# An antibody Fv against an ArsR-type helix-turn-helix protein

The starting design was an antibody Fv set against an HTH ArsR-type domain-containing protein from Pseudomonadota.

Target sequence: MKEKDAIKALAALAQPTRLAIFRLLVTAGPEGLNVGVIQEHLDLPSATLSFHLKELTHAGLVTSRQEGRFVYYGPEIEHMNDLVGFLTENCCQGVDSAACKPAKKVKCKPVAA

Starting design: VH: QVQLQESGPGLVKPSETLSLTCTVSGFSDDSDLIHWVRQAPGKGLEWLGVIGLTGVTEYNTPFTSRLTISVDTSKNQFSLKLSSVTAADTAVYYCARQEYDYFGHWGQGTLVTVSS VL: EIVLTQSPDFQSVTPKEKVTITCRASQSVRNYLHWYQQKPDQSPKLLIKHANQLVSGIPSRFSGSGSGTDFTLTINSLEAEDAATYYCQQFSQYALTFGQGTKLEIK

In silico complex, binder last:
Amino acid sequence: MKEKDAIKALAALAQPTRLAIFRLLVTAGPEGLNVGVIQEHLDLPSATLSFHLKELTHAGLVTSRQEGRFVYYGPEIEHMNDLVGFLTENCCQGVDSAACKPAKKVKCKPVAA
Amino acid sequence: QVQLQESGPGLVKPSETLSLTCTVSGFSDDSDLIHWVRQAPGKGLEWLGVIGLTGVTEYNTPFTSRLTISVDTSKNQFSLKLSSVTAADTAVYYCARQEYDYFGHWGQGTLVTVSS
Amino acid sequence: EIVLTQSPDFQSVTPKEKVTITCRASQSVRNYLHWYQQKPDQSPKLLIKHANQLVSGIPSRFSGSGSGTDFTLTINSLEAEDAATYYCQQFSQYALTFGQGTKLEIK
Repeated sequence: MKEKDAIKALAALAQPTRLAIFRLLVTAGPEGLNVGVIQEHLDLPSATLSFHLKELTHAGLVTSRQEGRFVYYGPEIEHMNDLVGFLTENCCQGVDSAACKPAKKVKCKPVAA
Repeated sequence: QVQLQESGPGLVKPSETLSLTCTVSGFSDDSDLIHWVRQAPGKGLEWLGVIGLTGVTEYNTPFTSRLTISVDTSKNQFSLKLSSVTAADTAVYYCARQEYDYFGHWGQGTLVTVSS
Repeated sequence: EIVLTQSPDFQSVTPKEKVTITCRASQSVRNYLHWYQQKPDQSPKLLIKHANQLVSGIPSRFSGSGSGTDFTLTINSLEAEDAATYYCQQFSQYALTFGQGTKLEIK
């Protein structure tokens, strides 16, 4: 991940509403949530939610898909893992410390058939 | 305390580009969205668009082909450019800060006259 | 686009009288409806947020009511300083829109 991409992602998350949206979507998992569910859970006007989702999408942190008349948003887990990896790479360079262990990558298990 | 101030030329010739700057000072923890609103003399308020600190925008539909809103985060400056202006674009132009979902802070406004 | 229609467009009012201004939305905006006051040569000033919440520092003679599509701004004892134009504004969906305005004058 390039520094430019990391700054873009961090700027998108540096706002209480966008952080709440992102954390909600991470909890829901890769199938995501439809916009109506997000709006109801966070009690936001449609304009405000729409703009914040656009900002998260622009930063590569969420994606959308349309299924019939519903639009779903879900987290970009790989991008989130790349961001955490960028922030923790080269931790304690030249010093061996248990405090410098990288964060675990988030993995979403597929639903068993 | 949040303060907004618009600046730019007061006179613009038809067919040219109107260019304005909004300088924002002060801090608020949930205020990263700046809107532009205009008011033709003796007329009502018209929303033009919004920008976030990330550079993402939303424009009012009639303006999508002529309007560009941008931000320079190092200077806390928000810019508006409106191309191909006519006399119909003569107005007082305001920048306003979104607080939650309303406009709690407005600049003083700057009159732009489009005249040959 | 959500059209906001205010009534009346203009009203001449005697001081200390009660003034009622209405705003009707073309579709539901729930409570995402705000009221602004604009005096001549000044910027708009937020009076009421979310239909009925009085903004800090605004005199208690101002109040708002309504939800969905029908909203009312009330000034319970008009003072001379209340001569201004009043706008409702919806923040439910883009494009954000304002009512056409209601101008109040003092007799």

All structures and binding outcomes here were computed predictions, not measurements. Numbering runs sequentially along each chain rather than by an antibody scheme.

Heavy-chain Leu33, Val50, Val56 and Glu58 gathered around target Phe51, together with light-chain Tyr94. Heavy-chain Asp32 and Glu58 formed salt bridges with target Arg18 and Lys54, respectively. Light-chain Tyr32 lay against target Leu44 and Pro45, while light-chain Ser92 hydrogen-bonded, backbone to backbone, with target Ser46 and Ala47.

Each candidate was built on and compared with the reference, the best design so far.

## The heavy-chain loops and their neighbours

The first candidate combined heavy-chain L33E + light-chain Y94F. The leucine had touched target Phe51 and His52, the tyrosine Ala47 and Phe51. For binding, the pair was predicted to be on par with the reference and was not kept. The glutamate bridged to target Arg18 but lost His52 and sat near the like-charged Glu55, effects that may have cancelled. The phenylalanine preserved the tyrosine's contacts.

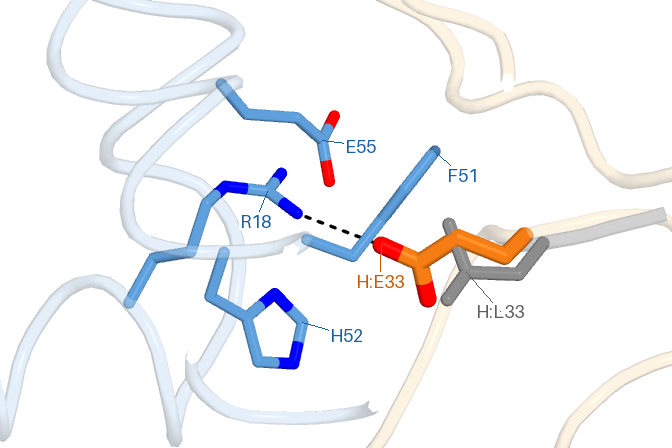
Heavy-chain L33E, with the old side chain gray, the new one orange, and target Arg18, Phe51, His52 and Glu55 blue. The close-ups each come from a single predicted structure, whose polar contacts are dashed; some don't hold up in repeat predictions, and the text doesn't count them.

Heavy-chain Q98H + light-chain R30H replaced residues that grazed target Thr48 and Gln39, respectively. Predicted binding suffered. Heavy-chain His98 still only brushed Thr48, and light-chain His30 found no lasting partner. These faint contacts did not explain the loss.

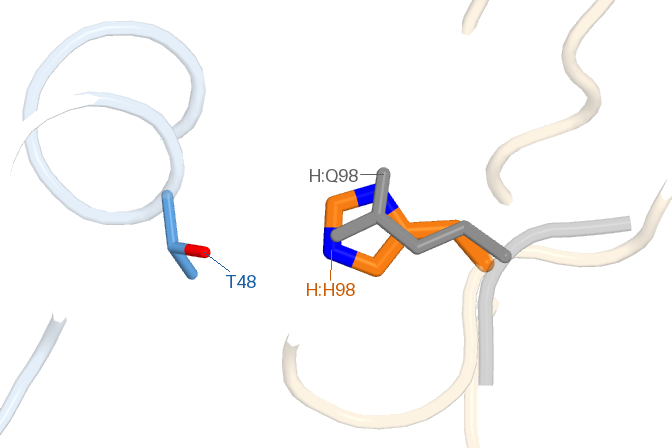
Heavy-chain Q98H beside target Thr48.

Heavy-chain T57L + E58Y changed two partners of target Lys54: the threonine made a backbone hydrogen bond, and the glutamate a salt bridge. This candidate was a weaker predicted binder than the reference. The backbone bond survived and the tyrosine rested against target Phe51 and Lys54, so the missing charge pair was the likeliest cost.

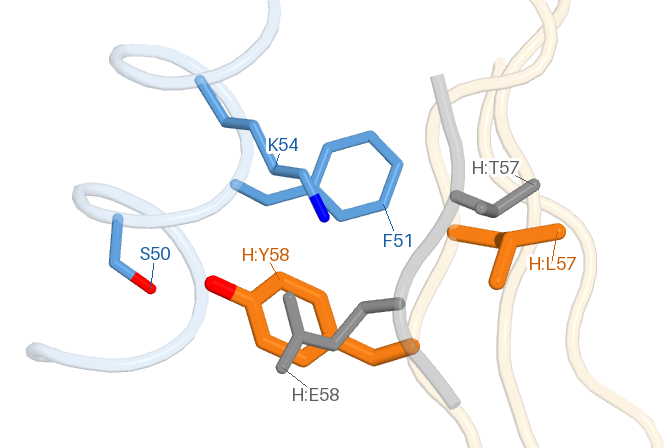
Heavy-chain T57L + E58Y with target Ser50, Phe51 and Lys54.

Heavy-chain I51W + G52W altered two residues at the fringe of target Phe51, the glycine also skimming Glu55. The computed verdict was a large loss. No reliable pose emerged, so contacts could not be read. Two indole rings may have been more than this loop could accommodate.

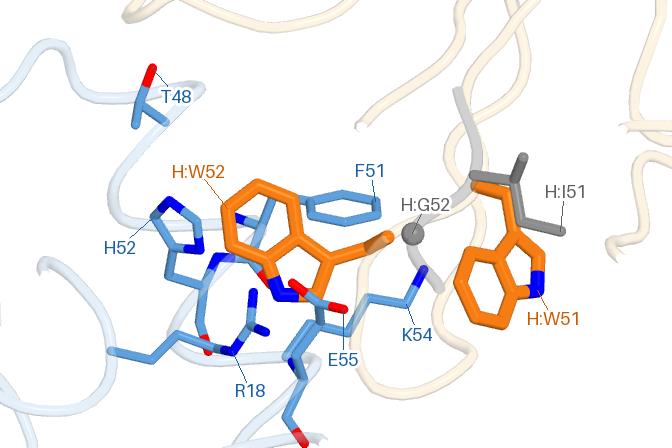
Heavy-chain I51W + G52W laid onto the reference pose, near target Arg18, Phe51, Lys54 and Glu55.

Heavy-chain D32G + light-chain Y32R exchanged the aspartate paired with target Arg18 and the ring covering Leu44 and Pro45. The swaps were predicted to make the binder far inferior to the reference. The Fv could not be placed with confidence, perhaps because contacts on both its chains were disturbed at once.

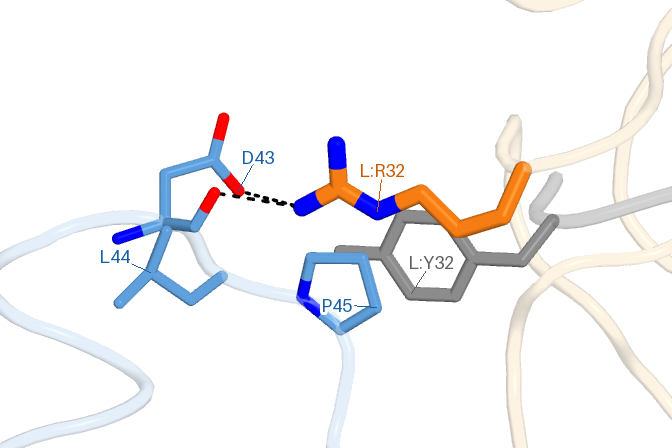
Light-chain Y32R with target Asp43, Leu44 and Pro45.

Heavy-chain G52W + V56R revisited the glycine along with the valine that lay against target Phe51, Lys54, Glu55 and His58. Modelled binding suffered badly, again without a trustworthy pose. Both candidates carrying heavy-chain Trp52 had now fared alike, suggesting little room there, although neither tested it alone.

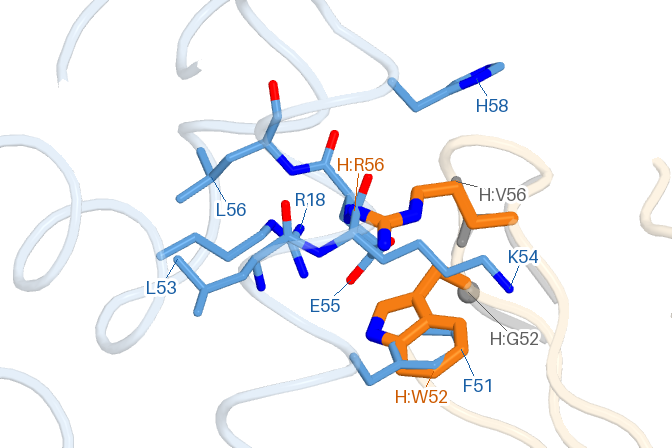
Heavy-chain G52W + V56R laid onto the reference pose, near target Phe51, Lys54, Glu55 and His58.

## The target's Asp43–Pro45 loop and the charged flanks

In light-chain N31K + Y94F, the asparagine had lacked a steady partner, while the tyrosine touched target Ala47 and Phe51. The candidate was a stronger predicted binder and became the reference, carrying both swaps forward. The lysine formed a salt bridge with target Asp43, and the phenylalanine kept the old packing. The new charge pair was the more plausible source of the gain, though it was never tested by itself.

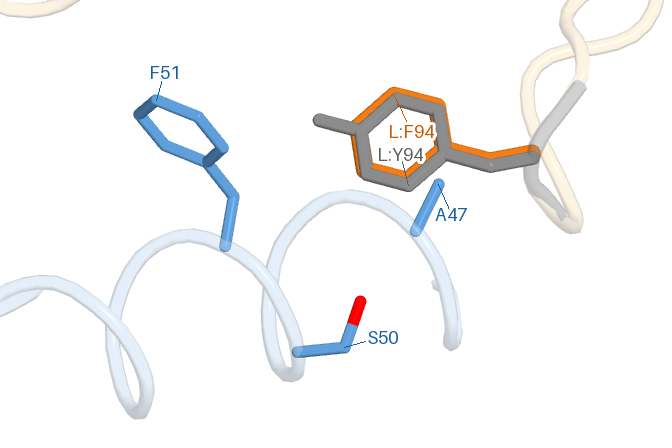
Light-chain Y94F with target Ala47, Ser50 and Phe51.

Next came heavy-chain D29Y + light-chain Y32V. The aspartate had brushed target Gln15 and Pro16; the light-chain tyrosine now hydrogen-bonded to target Asp43 besides covering Leu44 and Pro45. The prediction was a loss. Heavy-chain Tyr29 settled against target Pro16, but the valine made no steady contact and light-chain Lys31 lost its salt bridge. Valine was probably too short to stand in for the ring.

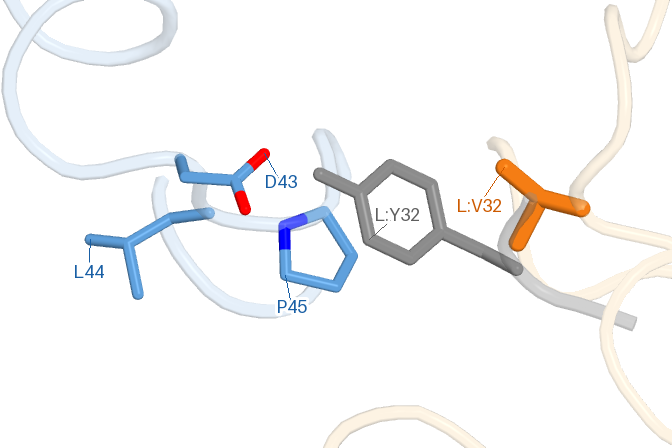
Light-chain Y32V with target Asp43, Leu44 and Pro45.

Heavy-chain D32T + light-chain S92G changed the partner of target Arg18 and the serine bonded to target Ser46 and Ala47. The resulting binder was expected to be inferior to the reference. The glycine retained the backbone bonds, whereas the threonine had no stable target contact. Losing the salt bridge may have been responsible, though glycine could also have loosened the light-chain loop.

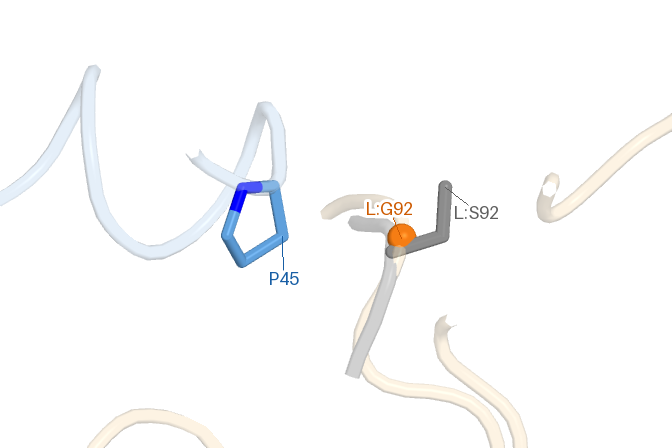
Light-chain S92G near target Pro45.

Heavy-chain E58A + light-chain Y32H replaced the glutamate on target Phe51 and Lys54 and the tyrosine on the Asp43–Pro45 loop. Computed binding fell sharply. The alanine kept only Phe51, the histidine only Pro45, and light-chain Lys31 parted from target Asp43. A new hydrogen bond from heavy-chain Tyr100 to the Asp43 backbone apparently could not offset weakening both flanks.

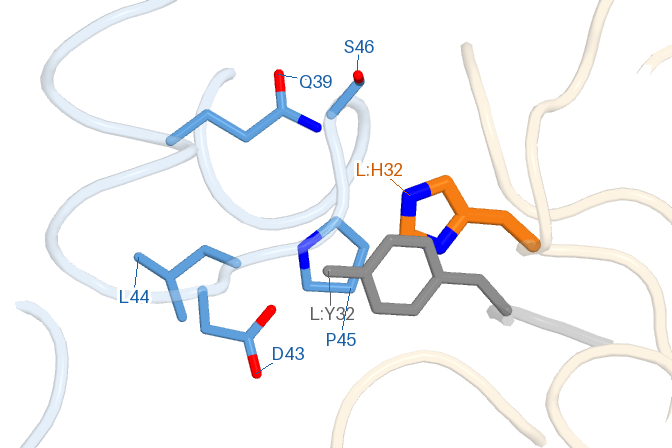
Light-chain Y32H with target Gln39, Asp43, Leu44, Pro45 and Ser46.

Heavy-chain D29L + light-chain Y32E swapped the aspartate near target Gln15 and Pro16 and the same loop-covering tyrosine. This gave a binder predicted to be comparable to the reference, which stayed. The leucine made no steady contact, and the light chain lost its salt bridge to target Asp43 and its backbone bond to Ser46. However, the glutamate hydrogen-bonded to both the side chain and backbone of Ser46, while heavy-chain Tyr100 engaged target Pro45 and Thr48. This alternative network seemingly compensated for the ring.

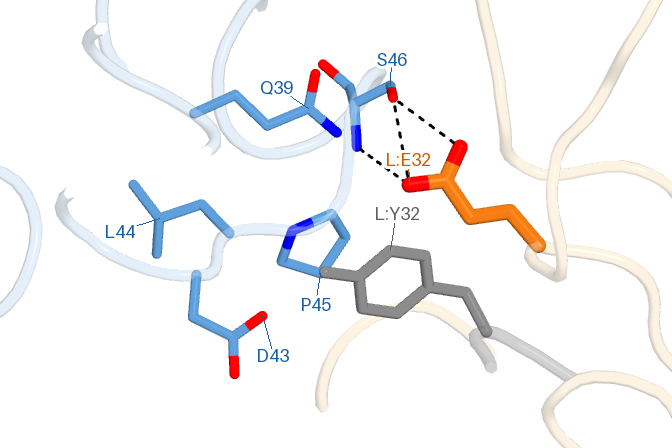
Light-chain Y32E with target Gln39, Asp43, Leu44, Pro45 and Ser46.

Heavy-chain D101F + light-chain Y32V altered two residues that both leaned on target Pro45. The modelled verdict was a heavy loss. The phenylalanine spread over target Leu44, Pro45 and Thr48, but the valine held only Pro45, and the light-chain hydrogen bond and salt bridge to Asp43 disappeared. Added nonpolar contact did not appear to replace those polar links.

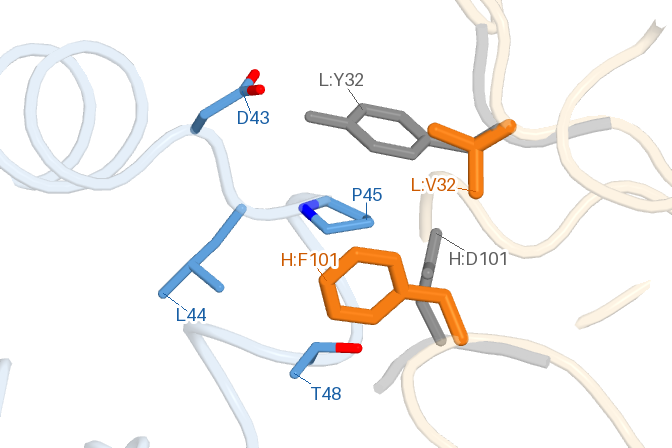
Heavy-chain D101F + light-chain Y32V with target Asp43, Leu44, Pro45 and Thr48.

## The target's Phe51 helix and the adjoining loop

Heavy-chain G52H + light-chain K31H replaced the glycine beside target Phe51 and Glu55 and the lysine paired with Asp43. Binding was predicted to be far poorer than the reference's, and no dependable pose was found. Crowding at heavy-chain position 52 would fit the tryptophan results, and a mostly neutral histidine would also be a poor substitute for lysine's charge.

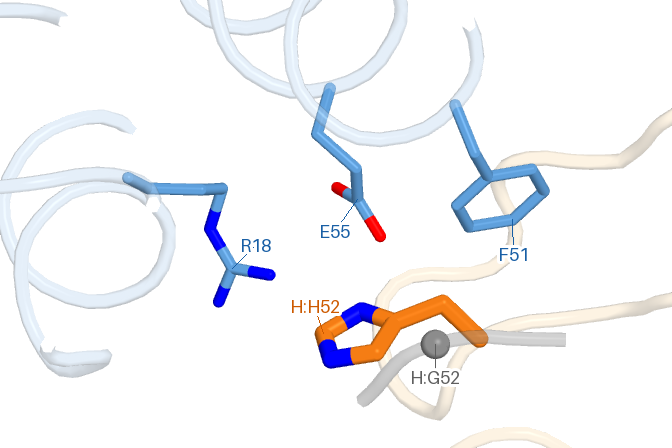
Heavy-chain G52H with target Arg18, Phe51 and Glu55.

In heavy-chain V50W + T57M, the valine had touched target Phe51 and the threonine had made the backbone bond to Lys54. Predicted binding suffered greatly. The tryptophan reached target Phe51, Lys54 and Glu55, but the backbone bond vanished and heavy-chain Val56 and Glu58 came away from Phe51. Although other residues moved in, the large ring probably disrupted an already close fit.

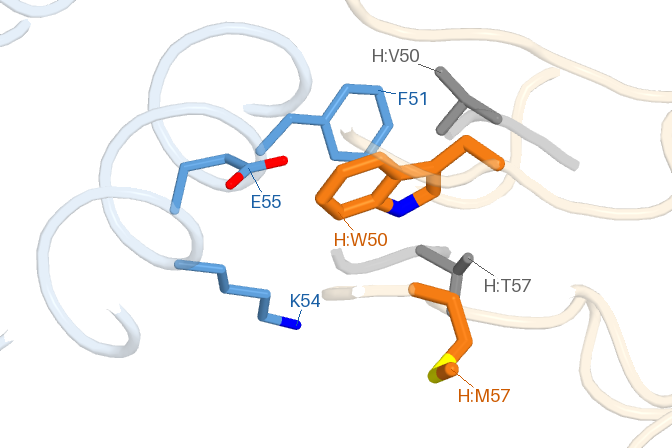
Heavy-chain V50W + T57M with target Phe51, Lys54 and Glu55.

Light-chain Y32L + L96Y changed the tyrosine on the target's Asp43–Pro45 loop and a leucine that scarcely reached Ala47. The candidate was modelled as a much weaker binder. The new tyrosine met target Ala47, but light-chain Phe91 lost that contact. The new leucine kept only Pro45, and the light chain's salt bridge to Asp43 and backbone bond to Ser46 were gone. The swaps likely unsettled the light chain's seating.

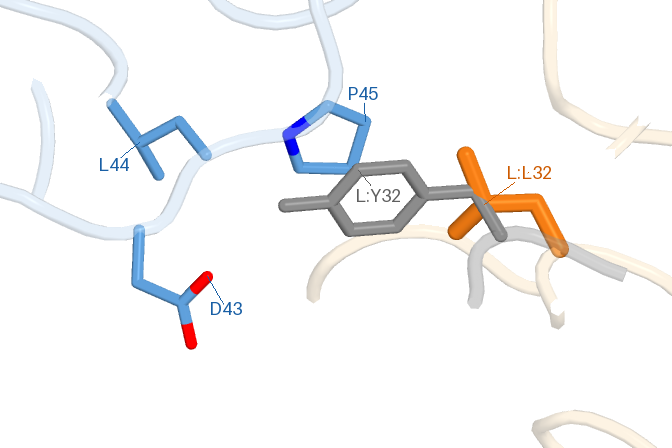
Light-chain Y32L with target Asp43, Leu44 and Pro45.

Heavy-chain D29I + light-chain Y32F again varied the aspartate near target Gln15 and Pro16 and the tyrosine on Asp43, Leu44 and Pro45. The computed verdict was neutral, and the reference stood. The isoleucine remained peripheral. The phenylalanine gave up the hydrogen bond but preserved the packing and the neighbouring salt bridge, suggesting that the ring mattered more than its hydroxyl.

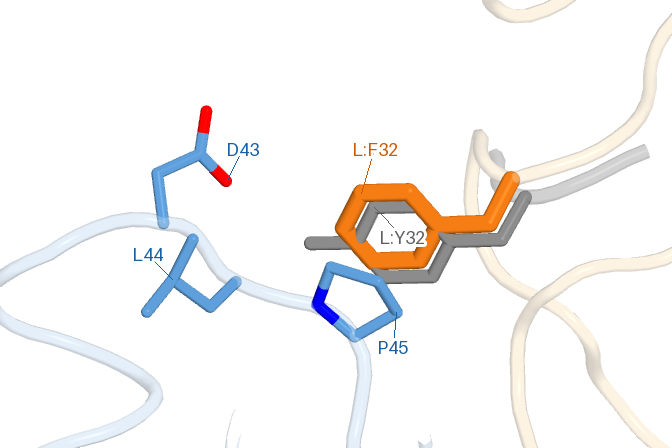
Light-chain Y32F with target Asp43, Leu44 and Pro45.

Heavy-chain V56I + D101L replaced the valine on target Phe51, Lys54, Glu55 and His58 and the aspartate on Pro45. The pair was expected to leave the binder far inferior to the reference. The isoleucine kept the same partners, the leucine added target Thr48, and light-chain Phe91 slipped off Ala47. These modest shifts did not account for so large a drop.

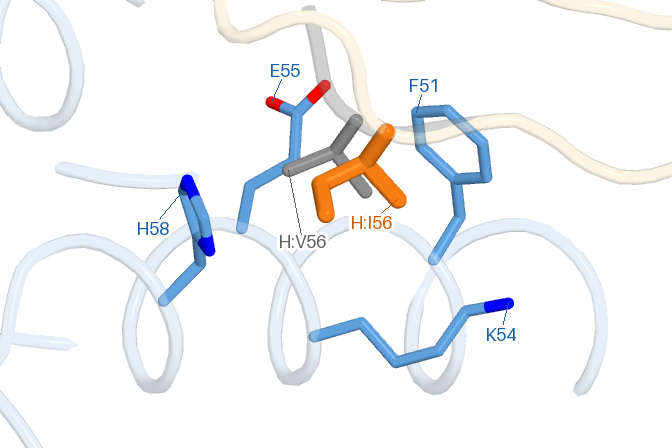
Heavy-chain V56I with target Phe51, Lys54, Glu55 and His58.

Heavy-chain Y100D + light-chain S92E exchanged a tyrosine that grazed target Thr48 and the serine whose backbone held Ser46 and Ala47. Predicted binding improved, and both swaps entered the reference. Contacts at the two positions were unchanged, but light-chain Arg30 gained a hydrogen bond to the backbone of target Leu44. A subtle reseating of the loops may have helped, with neither swap separable from the other.

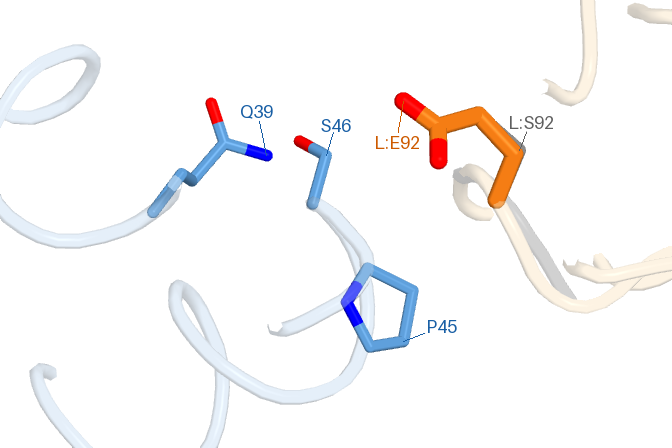
Light-chain S92E with target Gln39, Pro45 and Ser46.

## The whole interface

The best design overall carried heavy-chain Y100D and light-chain N31K + S92E + Y94F. It was predicted to bind far better than the start, with a confidently modelled interface.

Final design: VH: QVQLQESGPGLVKPSETLSLTCTVSGFSDDSDLIHWVRQAPGKGLEWLGVIGLTGVTEYNTPFTSRLTISVDTSKNQFSLKLSSVTAADTAVYYCARQEDDYFGHWGQGTLVTVSS VL: EIVLTQSPDFQSVTPKEKVTITCRASQSVRKYLHWYQQKPDQSPKLLIKHANQLVSGIPSRFSGSGSGTDFTLTINSLEAEDAATYYCQQFEQFALTFGQGTKLEIK

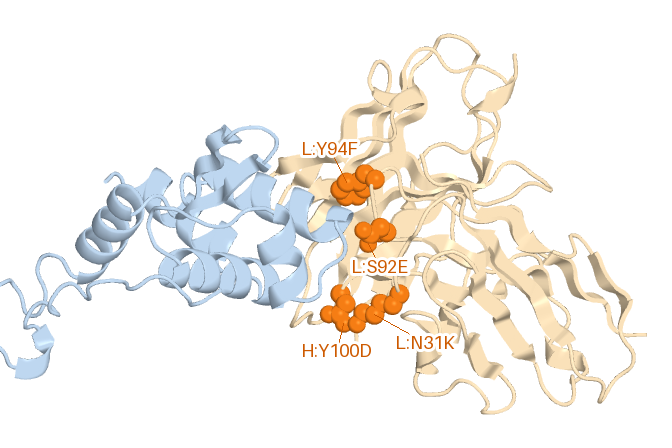
The final complex, with the target pale blue, the binder pale orange, and side chains that differ from the start as orange spheres.

Around target Phe51, the predictions favored a close nonpolar fit from heavy-chain Leu33, Val50 and Val56 and an aromatic ring at light-chain position 94. Beside these, they favored heavy-chain Glu58 as an acidic partner for target Lys54, and a glycine at heavy-chain position 52. Heavy-chain Asp32 also seemed worth keeping, although its salt bridge to target Arg18 was not among the final contacts.

Along target Asp43 to Ala47, they favored light-chain Lys31 for charge pairing, tyrosine or phenylalanine at light-chain position 32 for packing, and backbone hydrogen bonds from light-chain position 92. Glutamate at light-chain position 32 was tolerated in one pairing, through different contacts. Acidic residues at heavy-chain position 100 and light-chain position 92 were favored together.

Because every swap came paired, the warnings remained inferences. The predictions disfavored bulky rings at heavy-chain positions 50 and 52, removal of the acids at heavy-chain positions 32, 58 and 101, and valine, leucine, histidine or arginine at light-chain position 32.